Side-chain changes in an antibody Fv designed against Aphis chromobox protein 3-like

The target was chromobox protein 3-like from Aphis: MGNRKKYIFDPHKDPFINGYKCGLRPRAILAVVKIRGSRYCIMKWKGTEDASFVKYTFARDKFPVIVIKFYEQLAIQLQRE

The starting Fv, numbered sequentially along its heavy (HC) and light (LC) chains, was: VH: EVQLLESGGDLIQPGGSLRLSCAASGVTLRNYGISWVRQAPGKGLEWVSIILLGGYTYYADSVKGRFTISRDNSKNTLYLQMHSLRAEDTAVYYCARYIYLGGFSVWGKGTTVTVSS VL: DIVMTQSPSFLSASVGDRVTITCRASQGVGDNLAWYQQKPGKAPKLLIQAVSTLRSGVPSRFSGSGSGTEFTLTISSLQPEDFATYYCQQSEELPFTFGQGTKVEIK

Folding the sequences together gives this model.
């Protein structure tokens, strides 16, 4: 329940709810996966422990720094593993 | 150290129900995708189900409608509720932690389900 | 669903041999390709992630390569402990899928 927003962020009801449209700000992308032919980011949002799916193209267009940081951290992770 | 420990495997008749558990330590399950993967005797690995961040679930067609994956974050435990069991569900069931591009990096020891008349 | 097909399904080799196992995906899987080793009675063990990245502690005689729909696992000089079944697996698209496995046995 957001006092400032109409939309409630409840990814347990709708795992594809866009947290940005609920007034949340993105924290990080945790993974990228295709579901039924469409590519999604699993987006972790500031102010909650819950994540939701966001279309990859939406994240790329709206949050390019978050997308860049995801791939930077991924490259670091793969070098360590 | 990340550890996964499955339990709940048993011998059961066709049509029966069974609930598998996977207790996790050294990792918060909420932060990862966690899957069930099974292996029938003498056969290869078959992916069964996943629960992803945000609670999204996905199932192999062979179990869809009969199996339900769930997670209790307060107990850091994954479940597989199985209904309408068939002989072809006989397998060792593993839980496994998914990590992006890392595949299934941590596996449990497995728990054996046998469905026999 | 993305079908993963391994070749060969069965392979007989001697200690010291170079072994190559191939994995073909029915659709492109990008870098979402992993290889596992499984010994009898044990859980699978992740060897290679992201096509070519060796997991920590995996001997350097193991290597992975490929792109798009075709991938290989190579063991440059087979050791006695490498006799096992090997699986490829894609995580590009749900449902995730495994290859049928390649059993490597002593000649």
């Amino acid at each position: 329940m957001g006092n400032r927003k109409k939309y409630i962020f409840d990814p347990h009801k709708d795992p594809f709810i866009n947290g940005y449209k609920c007034g949340l700000r993105p924290r990080a992308i945790l993974a990228v996966v295709k579901i039924r032919g469409s590519r999604y980011c699993i987006m972790k949002w500031k102010g909650t422990e819950d994540a939701s799916f966001v279309k990859y193209t939406f994240a790329r267009d709206k949050f390019p720094v978050i997308v860049i940081k995801f791939y930077e951290q991924l490259a670091i992770q793969l070098q360590r593993e | 150290e990340v550890q996964l420990l499955e339990s709940g495997g048993d011998l059961i008749q066709p049509g029966g129900s069974l609930r598998l558990s996977c207790a996790a330590s050294g990792v918060t399950l909420r932060n990862y995708g966690i899957s069930w993967v099974r292996q029938a005797p003498g056969k290869g690995l078959e992916w069964v189900s996943i629960i992803l961040l945000g609670g999204y679930t996905y199932y192999a067609d062979s179990v869809k409608g009969r199996f339900t994956i769930s997670r209790d974050n307060s107990k850091n435990t994954l479940y597989l509720q199985m209904h309408s069991l068939r002989a072809e569900d006989t397998a060792v069931y593993y839980c496994a932690r998914y990590i992006y591009l890392g595949g299934f990096s941590v596996w449990g020891k497995g728990t054996t389900v046998t469905v026999s008349s | 669903d993305i079908v993963m097909t391994q070749s060969p399904s069965f392979l007989s080799a001697s200690v010291g041999d170079r072994v190559t196992i191939t994995c073909r995906a029915s659709q492109g899987v990008g870098d979402n390709l992993a290889w596992y080793q499984q010994k009898p009675g044990k859980a699978p063990k992740l060897l290679i992630q992201a096509v070519s990245t060796l997991r920590s502690g995996v001997p350097s005689r193991f290597s992975g390569s490929g792109s798009g729909t075709e991938f290989t696992l190579t063991i440059s000089s087979l050791q006695p402990e490498d006799f096992a079944t090997y699986y490829c697996q894609q995580s590009e698209e749900l449902p995730f899928t495994f290859g049928q496995g390649t059993k490597v046995e002593i000649k």

All structures and binding effects described here were computed, not measured.

The first candidate was HC Y100→I + HC L101→I + LC E93→D. On the target, whose residues carry no chain prefix, HC Y100 had touched A31, V32, F70 and L74, and HC L101 had touched L74. LC E93 had lain against K34 and hydrogen-bonded to the G37 backbone. The changes pushed predicted binding sharply downward. No reliable pose emerged, so contacts could not explain the loss.

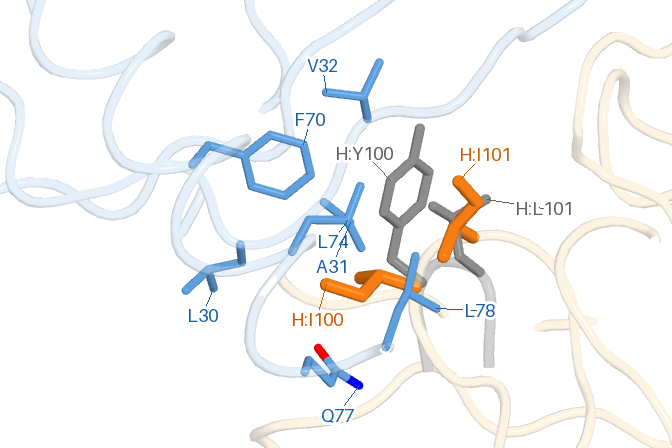
HC Y100→I + HC L101→I are shown near A31, F70 and L74, with old side chains gray, new ones orange and target residues blue. The close-ups each come from a single predicted structure, whose polar contacts are dashed; the discussion ignores those that don't recur across predictions.

Again made from the starting design, HC Y100→I + LC E93→Y + LC L94→W revisited two of those positions and replaced a leucine that touched V33 and I35 and shared a backbone hydrogen bond with K34. Modelled with the target, this variant seemed a far weaker binder. Its placement was uncertain, although tryptophan may have been too bulky beside that target strand.

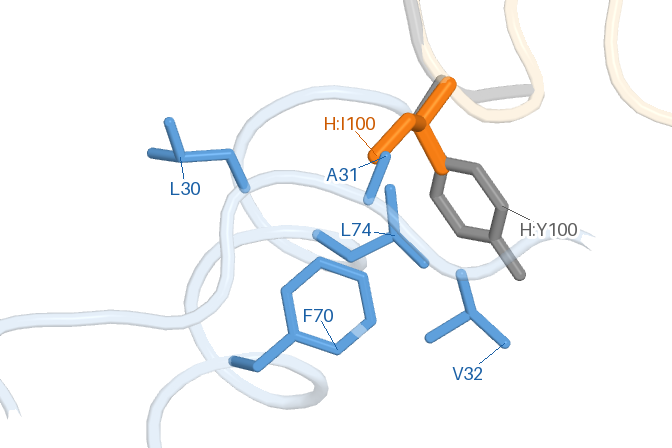
HC Y100→I is laid onto the earlier pose beside V32, F70 and L74.

HC R30→S + HC Y100→A + HC G102→A replaced an arginine salt-bridged to D50, the same tyrosine, and a glycine without steady contacts. With these changes, predicted binding improved, and the candidate became the best design so far. HC S30 had no stable partner, HC A100 touched only L74, and HC A102 grazed L78. The pose shifted, bringing HC R97 into a salt bridge with E81 and HC I99 against the same residue, while HC Y56 traded P15 and F16 for I42. Removing the large ring may have allowed this reseating, but no change was tested alone.

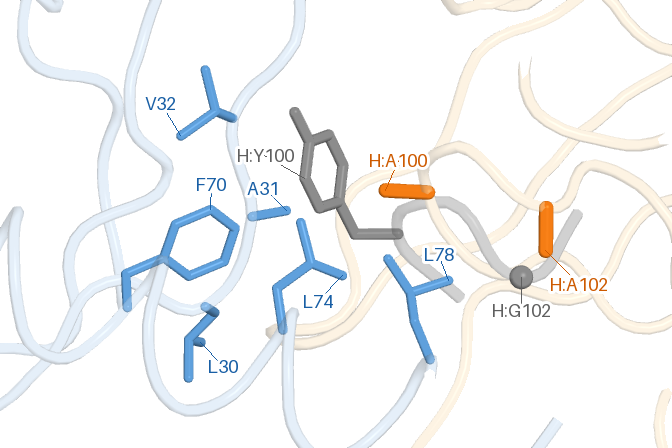
HC Y100→A + HC G102→A are shown with F70, L74 and L78.

In HC Y32→P + LC L94→Y, the old tyrosine had brushed Q77 and the leucine had lain along V33 to I35. The direction of predicted binding was steeply downward, with no dependable pose. Proline could have distorted its loop, or the new ring could have crowded the strand.

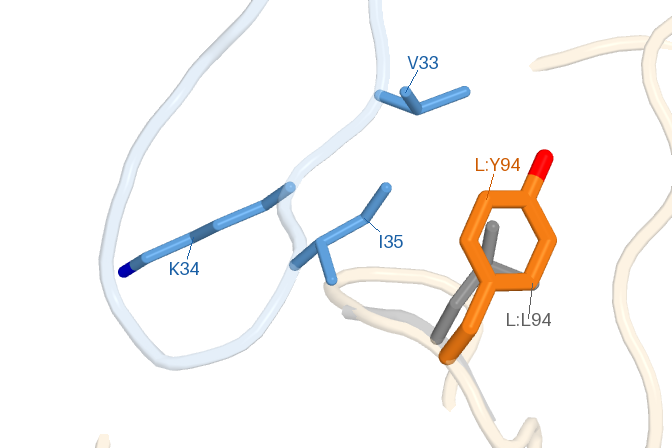
LC L94→Y is superimposed on the earlier pose beside V33, K34 and I35.

HC Y58→L + LC L94→G altered two residues that both rested on I35. Assessed against the target, the variant was predicted to bind much less strongly than the best design so far. It could not be placed confidently. Glycine removes a nonpolar side chain and loosens the backbone, which may have undermined the pairing with K34.

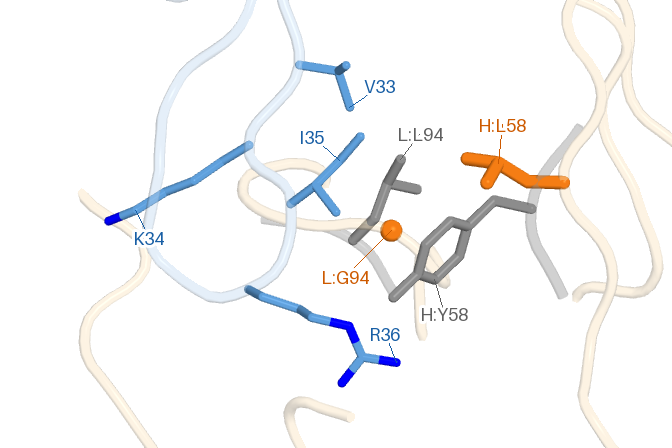
LC L94→G + HC Y58→L appear beside target residues V33 to R36.

HC I99→R + HC A102→P + LC E92→W came next. The isoleucine had contacted Q77 and E81, the alanine had grazed L78, and the glutamate had formed salt bridges with K34 and R39. Versus the best design so far, predicted binding was far worse. In a shifted pose, HC R99 paired with E81 while HC R97 lost it, and HC P102 made no steady contact. LC W92 lay against K34 and R39 and bonded to the K34 backbone, which perhaps could not repay the lost charge pairing.

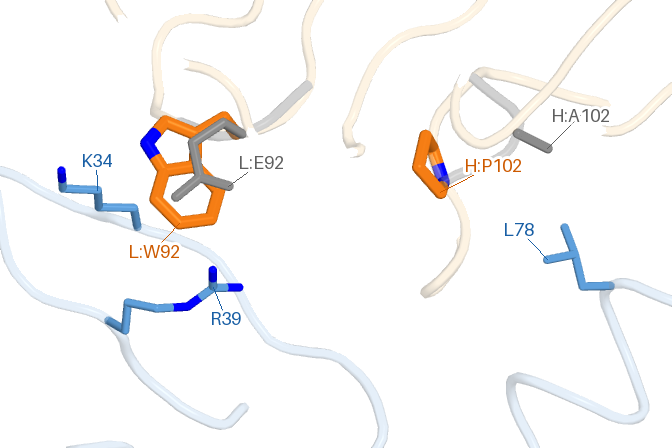
LC E92→W + HC A102→P are shown with K34, R39 and L78.

HC Y56→F + HC A100→S changed a tyrosine lying on I42 and F53 and an alanine lying on L74. The pair moved predicted binding upward and was carried forward. HC F56 added P15 and A51 to its neighbours and HC S100 kept L74, although LC L94 lost its packing against V33 and I35. A ring without the hydroxyl plausibly suited this nonpolar patch better.

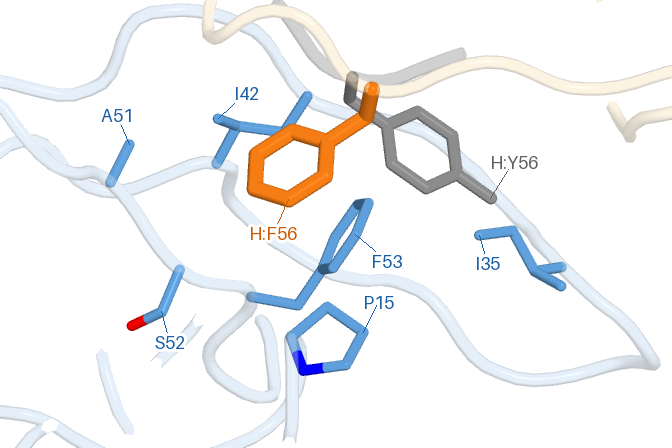
HC Y56→F is shown among P15, I42, A51 and F53.

HC L53→P + LC D31→L replaced a leucine touching L30 and an aspartate with no lasting target contact. In the modelled complex this variant seemed a stronger binder, and both changes were retained. HC P53 reached A31 as well as L30, while LC L31 still had no steady partner. Proline may have fitted the strand closely and stiffened its own loop, though an indirect LC contribution remained possible.

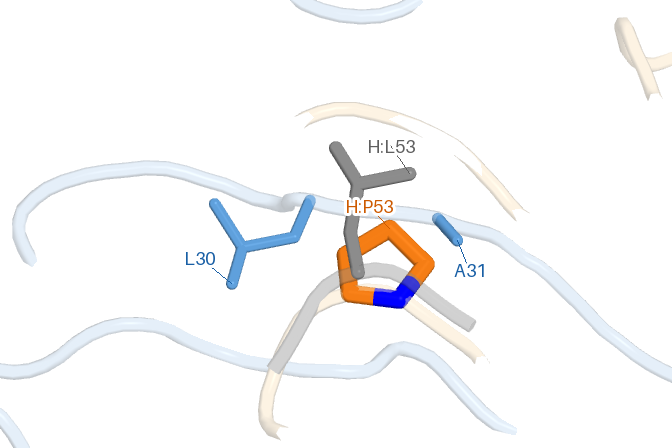
HC L53→P is drawn beside L30 and A31.

HC Y58→N + HC S105→T + LC L94→F altered residues that respectively touched I35, skimmed E81 and bonded to the K34 backbone. Here predicted binding suffered greatly. HC N58 left I35, HC T105 still skimmed E81, and LC F94 touched V33 without the backbone bond. A weakened hold on that strand was the likely cause.

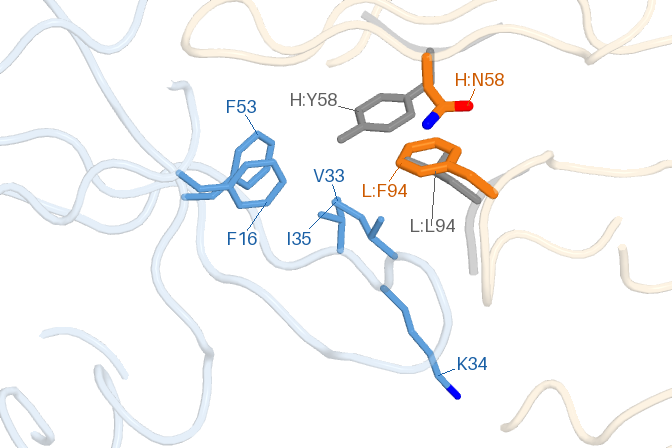
LC L94→F + HC Y58→N appear with V33, K34 and I35.

HC Y58→M + HC I99→V exchanged the tyrosine on I35 and the isoleucine on Q77 and E81. The computed effect on binding was strongly downward. Methionine only brushed I35 and R36, and valine only brushed L74 and Q77. Nonpolar character was apparently insufficient without the original shape and reach.

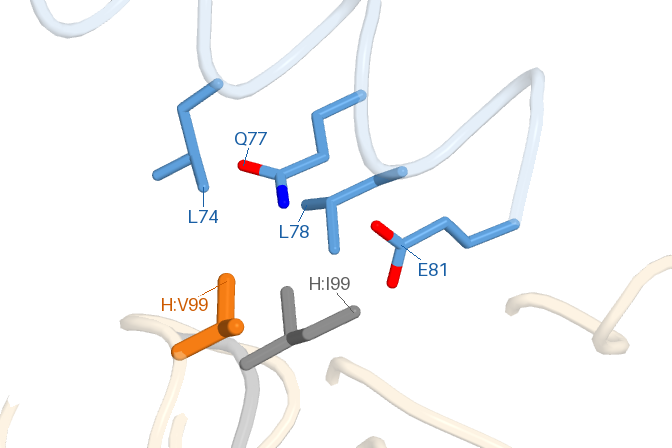
HC I99→V is shown with L74, Q77, L78 and E81.

In HC I34→M + HC P53→L + HC S105→A, the isoleucine had lacked steady contacts, the proline had covered L30 and A31, and the serine had skimmed E81. The variant was expected to bind less strongly than the best design so far. HC M34 and HC A105 gained nothing, the restored leucine lost A31, and HC F56 slipped from P15 and A51 toward I35. This supported a role for the proline without isolating it.

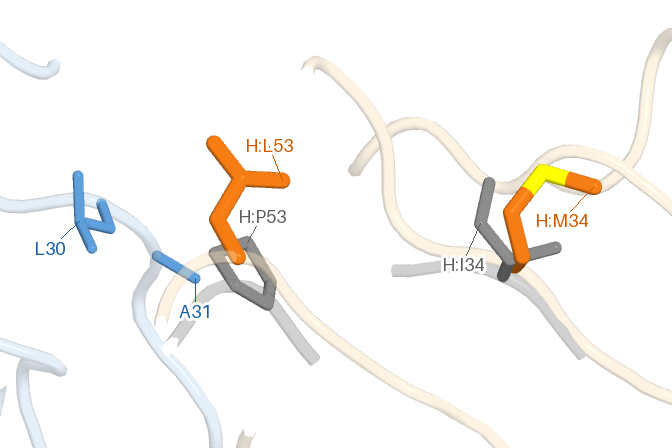
HC P53→L + HC I34→M are drawn with L30 and A31.

HC L52→F + LC S56→D replaced a leucine against V33 and I42 and a serine at the edge of E81. Relative to the best design so far, predicted binding was worse. Both positions kept their partners, but HC P53 lost A31, HC I99 lost Q77 and HC L101 lost L74. The larger ring may have displaced neighbouring loops, and aspartate may have been unwelcome near E81.

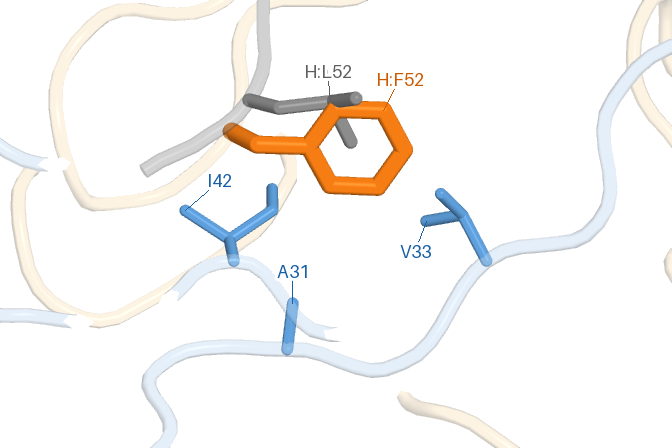
HC L52→F appears beside A31, V33 and I42.

HC R97→N + LC Q49→W changed the arginine paired with E81 and a framework glutamine that grazed L78. Together they left predicted binding essentially unmoved, and were not kept. HC N97 lost the salt bridge, whereas LC W49 settled against L78 and E81. The new packing may have offset the lost attraction.

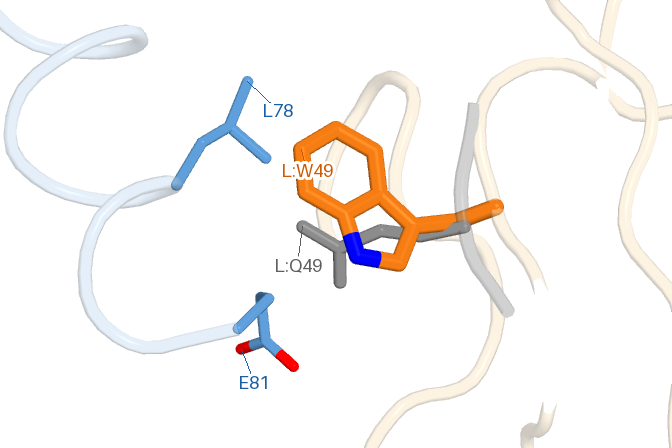
LC Q49→W is shown with L78 and E81.

HC L101→G + HC S105→D replaced the leucine spanning L74 and L78 and the serine near E81. As modelled, this variant seemed a much weaker binder. Glycine scarcely reached L78, and aspartate put a negative charge close to E81, which lost both HC R97 and HC I99. Lost helix packing and repulsion probably both contributed.

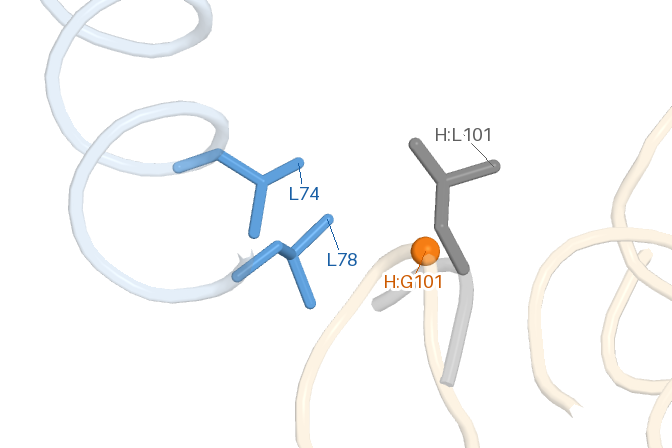
HC L101→G is drawn beside L74 and L78.

HC Y58→Q + LC E92→P altered the tyrosine on I35 and the glutamate bridging K34 and R39. For this pair, predicted binding suffered. HC Q58 had no stable contact, while LC P92 touched V33 and K34 and made a backbone hydrogen bond with K34. These gains seemingly fell short of replacing the ring and the salt bridges.

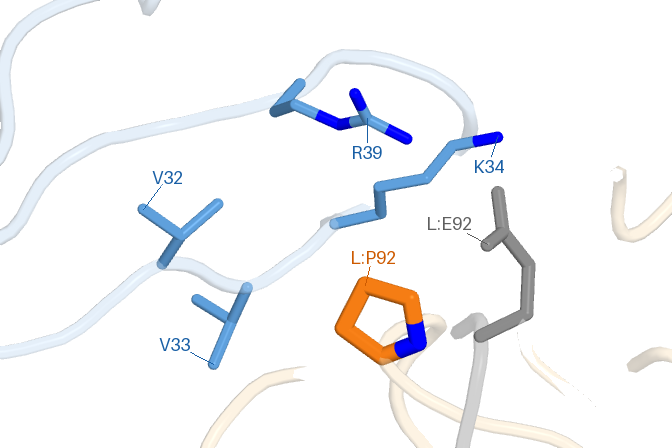
LC E92→P appears with V32, V33, K34 and R39.

HC P53→T + HC F56→V replaced the proline on L30 and A31 and the phenylalanine among P15, I42, A51 and F53. The direction of predicted binding was sharply downward. Threonine lost A31, valine lost P15, and contacts elsewhere with V33, L74 and Q77 disappeared. The two branched side chains probably filled this surface less well.

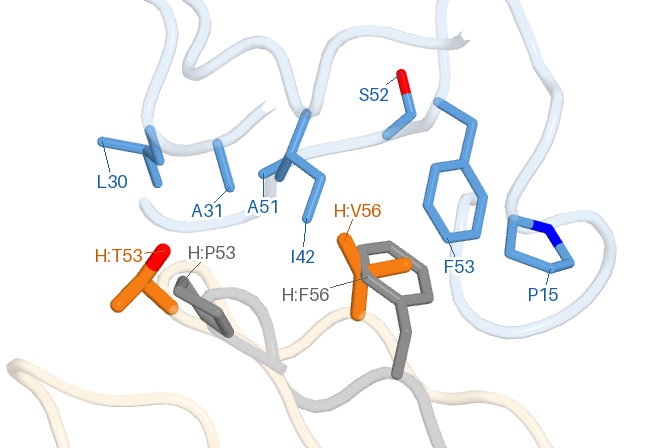
HC F56→V + HC P53→T are shown with P15, L30, A31, I42 and F53.

The best design overall carried HC R30→S + HC L53→P + HC Y56→F + HC Y100→S + HC G102→A + LC D31→L. It was predicted to bind far better than the start, with a confidently modelled interface. Its sequence was: VH: EVQLLESGGDLIQPGGSLRLSCAASGVTLSNYGISWVRQAPGKGLEWVSIILPGGFTYYADSVKGRFTISRDNSKNTLYLQMHSLRAEDTAVYYCARYISLAGFSVWGKGTTVTVSS VL: DIVMTQSPSFLSASVGDRVTITCRASQGVGLNLAWYQQKPGKAPKLLIQAVSTLRSGVPSRFSGSGSGTEFTLTISSLQPEDFATYYCQQSEELPFTFGQGTKVEIK

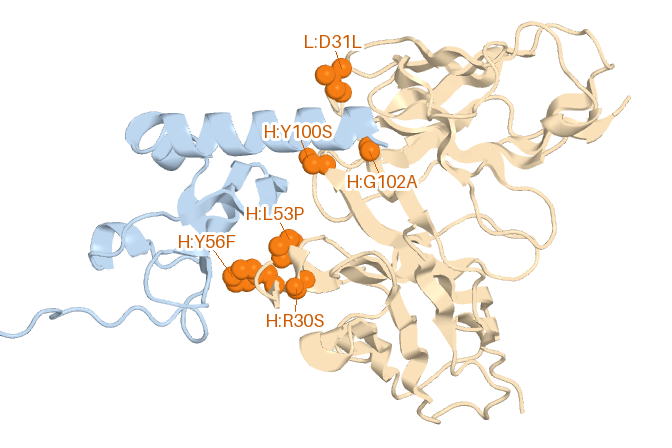
The final complex is shown with the target pale blue, the binder pale orange and side chains differing from the start as orange spheres.

Because changes always came in groups, preferences at single positions remained inferences. On the target's nonpolar strands, the predictions favored leucine at HC 52, proline at HC 53, phenylalanine at HC 56 and tyrosine at HC 58. Around K34 they favored an acidic LC E92 pairing with K34 and R39, LC E93 bonding to the backbone of R36 and G37, and LC L94 pairing backbone to backbone with K34. Along the helix they favored a small alanine or serine at HC 100 between the nonpolar HC I99 and HC L101, with HC Y32 hydrogen-bonded to Q77. HC R97 and LC R55 supplied positive charge for E81, although the former seemed dispensable alongside LC W49. The predictions argued against aromatic residues or glycine at LC 94, losing the rings at HC 56 or 58, enlarging HC 52, shortening HC 99 or 101, neutralising LC 92, and placing an acid beside E81.